The starting design is a 69-residue minibinder with three helices, modelled against a glyoxalase/fosfomycin resistance/dioxygenase domain-containing protein from Pseudomonadota. Every structure here is computed, and every verdict on binding is a prediction drawn from a modelled interface, not a measurement.

The target sequence: MPQLSAYLSFDGNCAEAMRFYERVLGGRLDALIRYADAPPDAAMPVLSDEDAGRIMYARLTLDEQTLLGSDATAGHPYPGNRGVALALVYPTVSDAHRVFDHLAEGGSVTMPLQKTFWAEAYGALVDRYGTRWMVSGGRMTH

The starting binder sequence: MPPYPPITLEQWQQRVAGFLDQAFNAKNEDEAERLAREFKREQPDRANAKRIDRFLRLVRRLVRAMFRR

Predicted complex (target, then binder):
Amino acid sequence: MPQLSAYLSFDGNCAEAMRFYERVLGGRLDALIRYADAPPDAAMPVLSDEDAGRIMYARLTLDEQTLLGSDATAGHPYPGNRGVALALVYPTVSDAHRVFDHLAEGGSVTMPLQKTFWAEAYGALVDRYGTRWMVSGGRMTH
Amino acid sequence: MPPYPPITLEQWQQRVAGFLDQAFNAKNEDEAERLAREFKREQPDRANAKRIDRFLRLVRRLVRAMFRR
């Protein structure tokens, strides 16, 4: 069975975003590697000072799951993380509310956390770093 | 003249990230160490040996910390 991981792109704020996700989601940030810390390669273009401080590879471990991230480099278009959302499913409504509220700080709520026919709490948002989330909690007892 | 065609910074980042993914997904520390040794062996430029060694020391430290938890 393959292992699937989300790999998020940022425009210079990857470290801030990944530390935020560590705080909110409770995982462990296993790596934050800057472009300056990566190995040189003879075929590589010269690394600018702006790019040197950007994150080349970030790894957040969430028990058996992994969230990855990196910063785009200067001179490359940064379209954002478009057309993709990360879904979080919590056993309890209280965890879903807590995480939803924290992720939504500084971001944009697209569907307020509300009861649906399949979940006690469900909502959707785009966080302050441009990552799309769907958060649910509490199984419907029906 | 370089022996290989130039690559973009993005392509280089993707290649290094691929190695890191394999190292962090290794079954155990012995597998991760083998991957690190292979990565170094595949580096043709001896002028960068210190920087490559520094990078691999960082990777080894991070992977070992992962397995201790």

The binder's first helix lies across the target's strands, where Q13, L20, D21 and F24 meet a surface that includes target I33, M56, Y57 and R59. Binder W12 and the third helix sit against the target loop that begins at A38 and P39. Each new design is made from the best so far, the incumbent, and compared with it.

## E10P and L20F

What happens when the first helix takes both E10P and L20F? Binder E10 only grazes target H76, while L20 rests on target I33 and Y57.

Predicted affinity falls sharply, and the binder cannot be placed reliably. Proline may disrupt the helix, or phenylalanine may fit poorly where leucine sat; the pair does not separate these possibilities.

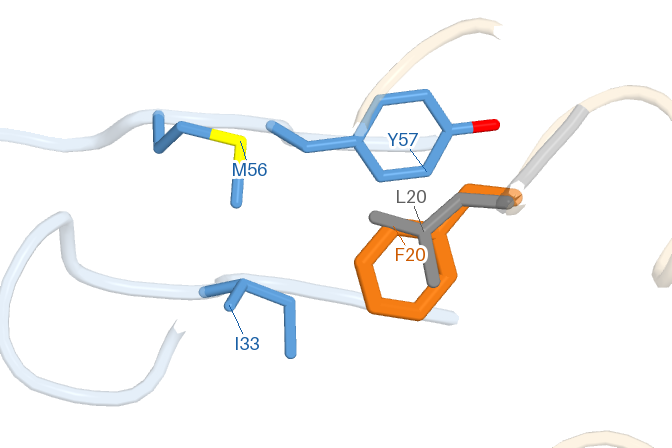
L20F is shown with the old side chain in gray, the new one in orange, and target I33, M56 and Y57 in blue. Dashes in these pictures mark polar contacts in a single prediction; the text counts only contacts that most of the models share.

## W12H and N28D

How does the binder fare with W12H and N28D? In the first helix, W12 touches target Y35, A38, D41 and M44 and hydrogen-bonds to the backbone of P39. Binder N28, in a loop, has no lasting partner.

The pair is predicted to be tolerated, with no advantage, so the incumbent stays. Histidine keeps the backbone bond and lies against target P39 and M44, which may explain why a smaller ring suffices.

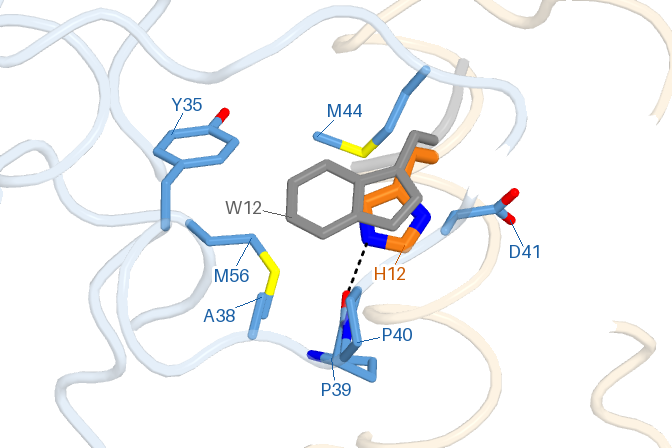
W12H appears among target Y35, A38, P39, D41 and M44.

## K50R

Does it matter which positive side chain occupies binder position 50? K50R replaces a third-helix lysine that makes no consistent contact with the target.

The modelled interaction is essentially unchanged, and the edit is dropped. Binder A17 now touches target Y7, but the arginine finds no partner, as suits a position outside the interface.

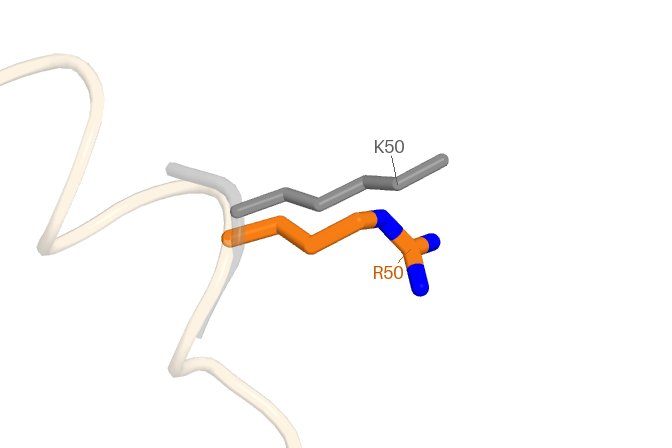
K50R is shown with no target residue near enough to draw.

## F24W and I52V

What if one side chain grows and another shrinks, through F24W and I52V? In the first helix, F24 lies on target A31, Y57 and R59; in the third, I52 brushes target P39 and P40.

The result is a large predicted loss. Tryptophan touches target D30 and R59 but leaves A31 and Y57, and binder N25 loses its hydrogen bond to target R59. Valine still grazes target P39. A poor fit of the larger ring seems likely, though I52V may contribute.

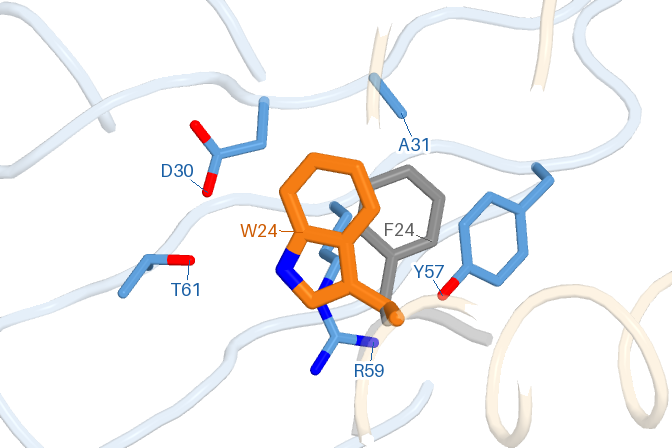
F24W is drawn with target D30, A31, Y57 and R59.

## A17S and I52M

What comes of combining A17S with I52M? Binder A17 sits in the first helix against target Y57, and I52 only just reaches target P39 and P40.

Predicted affinity rises, and this design becomes the incumbent, carrying both edits forward. Serine stays on target Y57, methionine settles against target P39, and binder R51 gains a hydrogen bond to the backbone of target A36. Binder V16 and F39 give up target P39, and W12 leaves target D41. Methionine's reach may improve the fit against the loop, but neither edit can take the credit alone.

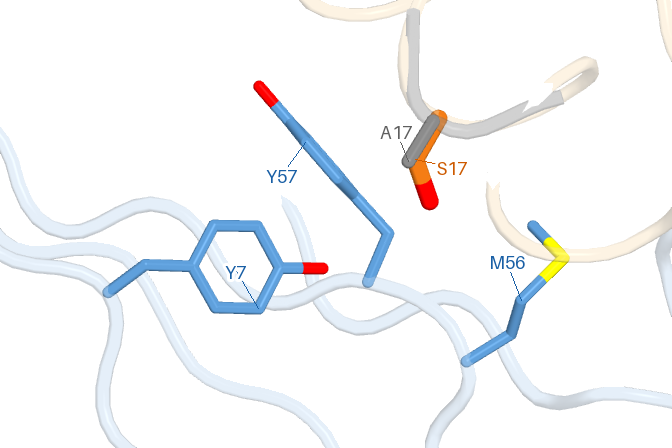
A17S sits beside target Y7, M56 and Y57.

## Q13I and L20W

How does the first helix respond to Q13I with L20W? Q13 touches target Y35 and M56 and hydrogen-bonds to Y7 and the M56 backbone. Binder L20 lies against target I33 and Y57.

The calculation strongly disfavors the pair and yields no dependable pose. Isoleucine cannot make glutamine's side-chain hydrogen bonds, and tryptophan is much bulkier than leucine, so either could be responsible.

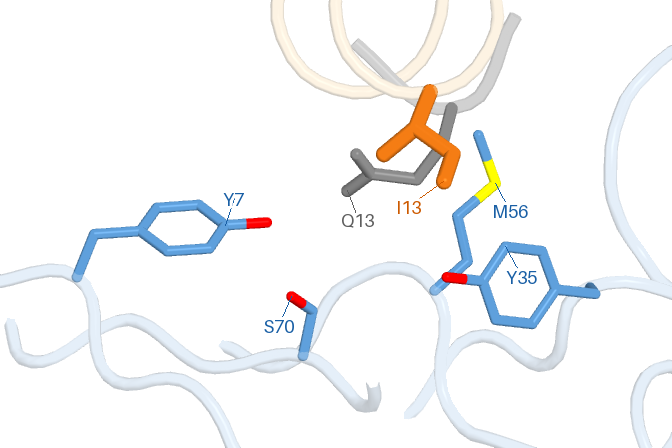
Q13I is shown with target Y7, Y35, M56 and S70.

## M66K

What does a new charge do near the end of the third helix? M66K replaces a methionine in light contact with target R28 and D30.

The modelled interaction gets weaker. Lysine grazes only target R28, so it may meet a like charge without benefiting from D30. Elsewhere, binder S17 gains a hydrogen bond to target Y7, but W12 loses target Y35 and R51 loses its bond to target A36.

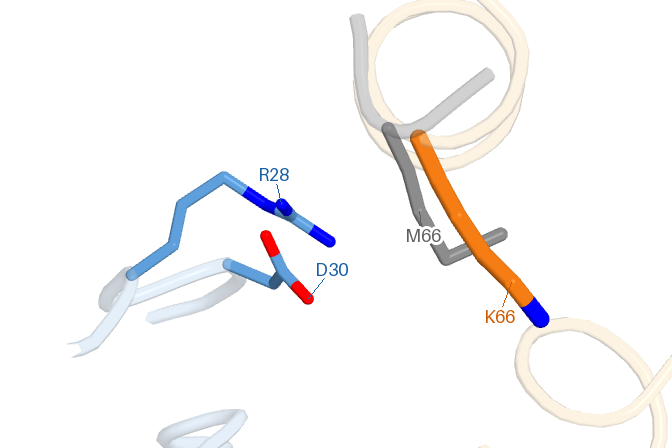
M66K appears near target R28 and D30.

## Y4L

What follows when Y4L trades a ring for an aliphatic side chain? Y4, in the binder's opening loop, leans on target A42.

Predicted affinity holds about level, and the incumbent remains. Leucine makes no lasting contact, which suggests that the tyrosine's contact is worth little.

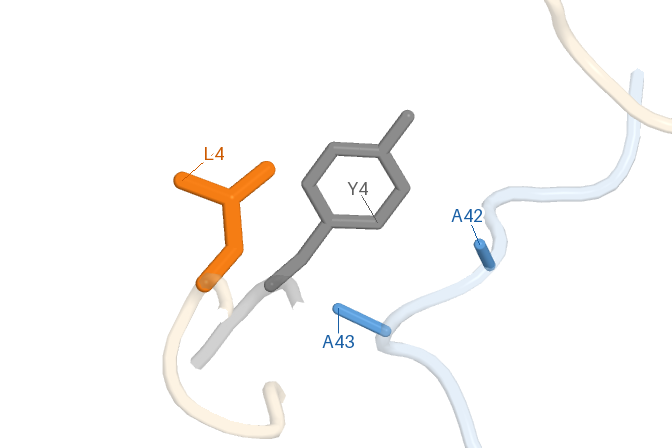
Y4L is drawn beside target A42 and A43.

## L20M

How does methionine compare with leucine in the first helix? L20M alone changes the residue that rests on target I33 and Y57.

The edit is predicted to be severely damaging. Methionine touches the same partners, but binder F24 loses target Y57, and new contacts from binder W12, S17 and L58 do not compensate. Leucine's compact, branched shape probably matters here, a reading that also fits the designs with aromatic replacements.

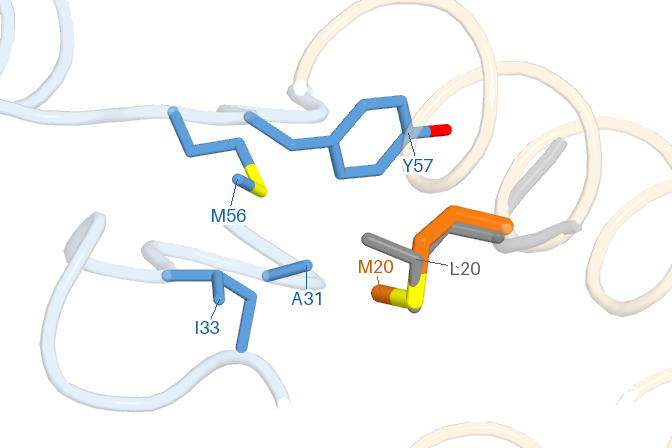
L20M lies among target A31, I33, M56 and Y57.

## P2Y and F55V

Where do P2Y and F55V together take the design? P2, in the opening loop, skims target A42, while F55 in the third helix presses against target A38 and P39.

Predicted affinity drops steeply, with no trustworthy pose to inspect. Valine may be too short to support the target loop as the ring does, although P2Y cannot be excluded as a cause.

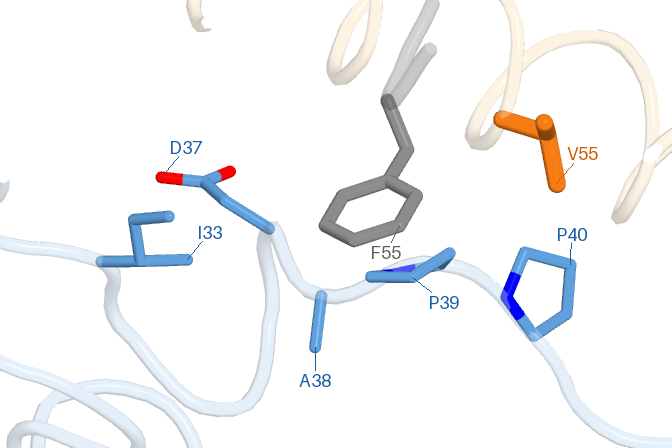
F55V is shown with target I33, D37, A38, P39 and P40.

## L58F

What does an added ring do on the third helix? L58F replaces a leucine that touches target D37.

This edit is disfavored by the calculation. Phenylalanine meets target I33 instead, and binder F24 loses target D30, while binder L9 and W12 pick up target M44 and D41, respectively. The ring may shift how the helices sit, but the contacts give no clear explanation.

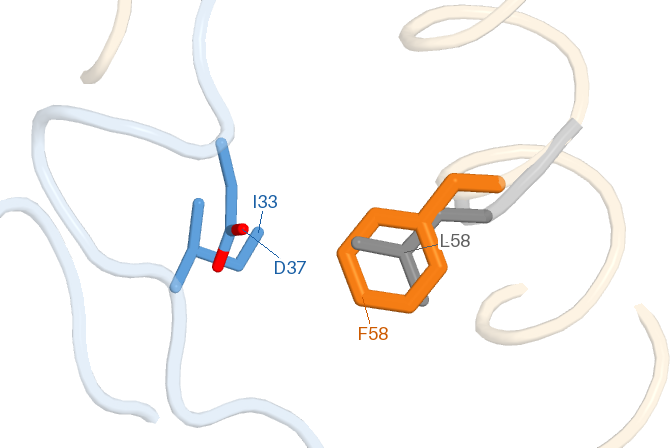
L58F appears with target I33 and D37.

## Q13M and N48D

What is the effect of Q13M together with N48D? Binder Q13 hydrogen-bonds to target Y7 and the M56 backbone and touches Y35. Binder N48, in a loop, lies against target P40.

The pair brings a predicted loss. Methionine keeps only target Y35, aspartate stays on target P40, and binder I7 loses its contact and backbone hydrogen bond with target A43. As with Q13I, the missing polar bonds are a plausible cause, but so is a new negative charge near an acidic stretch of the target.

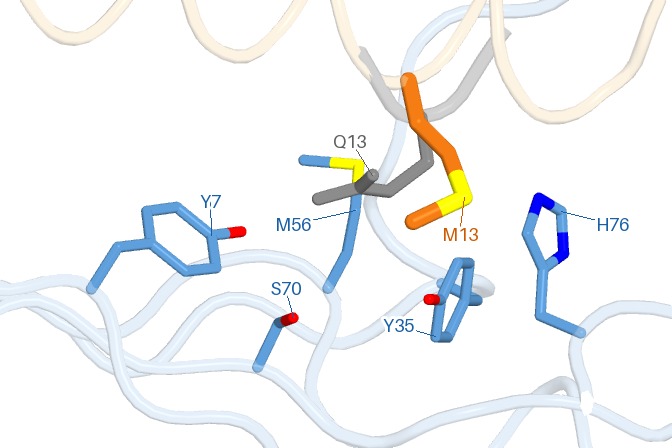
Q13M is drawn among target Y7, Y35, M56, S70 and H76.

## P5L

Does it matter if the binder's opening loop gives up a proline? P5L changes a residue in only glancing contact with target A43.

The edit is predicted to be neutral and is not kept. Leucine touches that alanine just as lightly, so this position seems to contribute little.

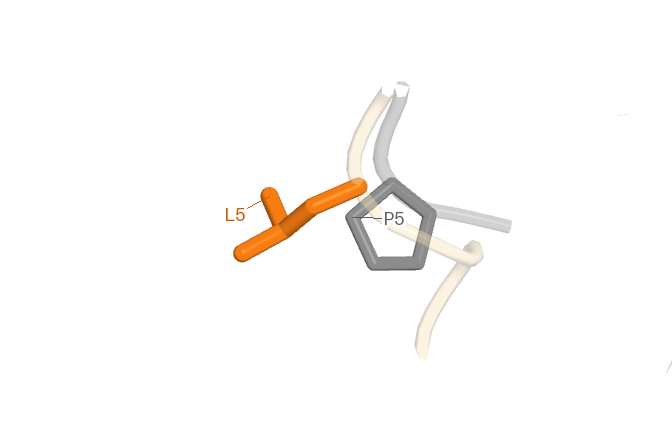
P5L is shown alone, with no target residue close enough to include.

## V16N

How does an amide serve in place of a small hydrophobic side chain? V16N alters a first-helix residue that rests on target M56.

Predicted affinity falls. Asparagine still touches that methionine but forms no hydrogen bond to the target, so it probably pays for shedding water and gets little in return.

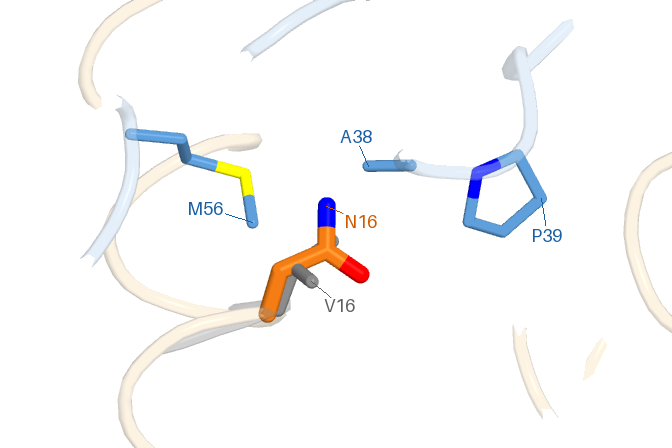
V16N sits near target A38, P39 and M56.

## L20Y and D45G

What results from L20Y paired with D45G? Binder L20 contacts target I33 and Y57, and D45, in the loop before the third helix, touches target A42.

The modelled interaction gets much weaker, and the binder's placement becomes uncertain. Glycine may loosen the loop, but the outcome matches the other replacements of L20 and again suggests a site shaped for leucine.

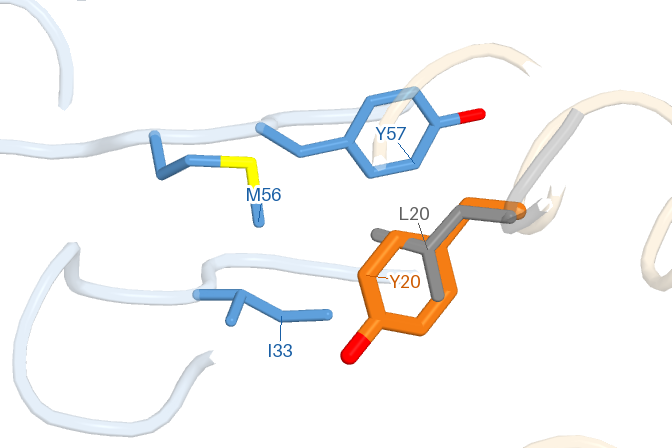
L20Y appears beside target I33, M56 and Y57.

## S17N

What does a longer polar side chain do at binder position 17? S17N replaces the serine lying against target Y57.

Predicted affinity scarcely moves, so serine stays. Asparagine keeps that contact and hydrogen-bonds to target Y7 and the M56 backbone, while binder Q13 trades its bond to target Y7 for bonds to target Y35 and S70. The new bonds may only repay the cost of taking polar groups out of water.

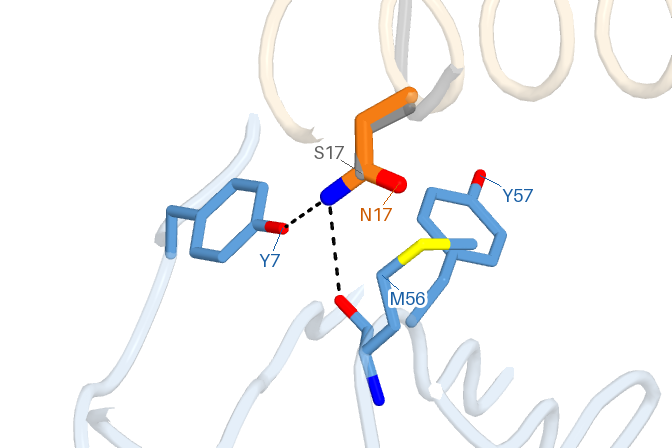
S17N is drawn with target Y7, M56 and Y57.

## A47V

What happens when A47V enlarges a residue in the loop before the third helix? The alanine has no stable contact with the target.

The edit brings a predicted gain and is kept in the new incumbent. Valine reaches target P39 and D41, binder W12 adds target P40 and M56, and binder L9 touches target M44. Closer packing around the target loop seems to outweigh losing binder D21's salt bridge to target R59 and binder N48's contact with target P40.

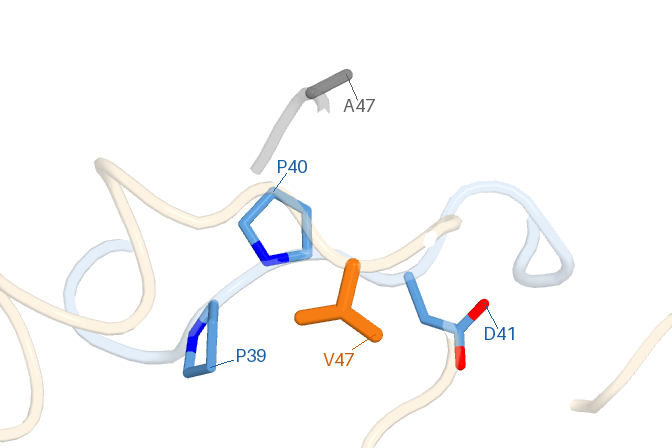
A47V is shown by target P39, P40 and D41, with the old binder laid onto the new pose.

## What the target wants

The best design carries A17S, A47V and I52M. Its interface is modelled with confidence, and its predicted affinity is far above that of the start.

Its sequence: MPPYPPITLEQWQQRVSGFLDQAFNAKNEDEAERLAREFKREQPDRVNAKRMDRFLRLVRRLVRAMFRR

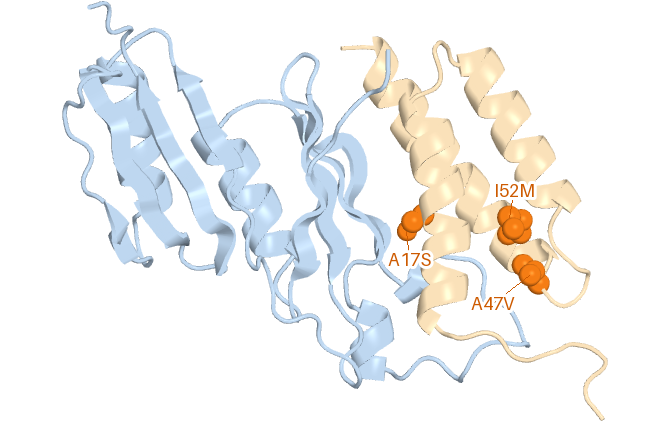
The whole final complex shows the target in pale blue and the binder in pale orange, with side chains that differ from the start as orange spheres.

Against the target's strands, the predictions favor closely fitted hydrophobic side chains: binder V16 on target M56, F24 on target A31, Y57 and R59, and above all L20 on target I33 and Y57. Polar contacts accompany them, from binder Q13 to the target M56 backbone, D21 to target Y57 and N25 to target R59, though D21 and N25 are untested.

Around target P39, the predictions favor nonpolar packing, with valine at binder position 47 and a hydrogen-bonding ring, tryptophan or histidine, at 12. Binder M52 and F55 complete this patch. The case for them, as for Q13, S17 and F24, rests on paired edits.

The calculations disfavor replacing binder L20, even with methionine, and placing asparagine at 16, phenylalanine at 58 or lysine at 66. They are indifferent to the edits at 4, 5 and 50, and to extra hydrogen bonds from 17. What they favor is preserving the fit on the target's strands while adding modest hydrophobic bulk against its loop.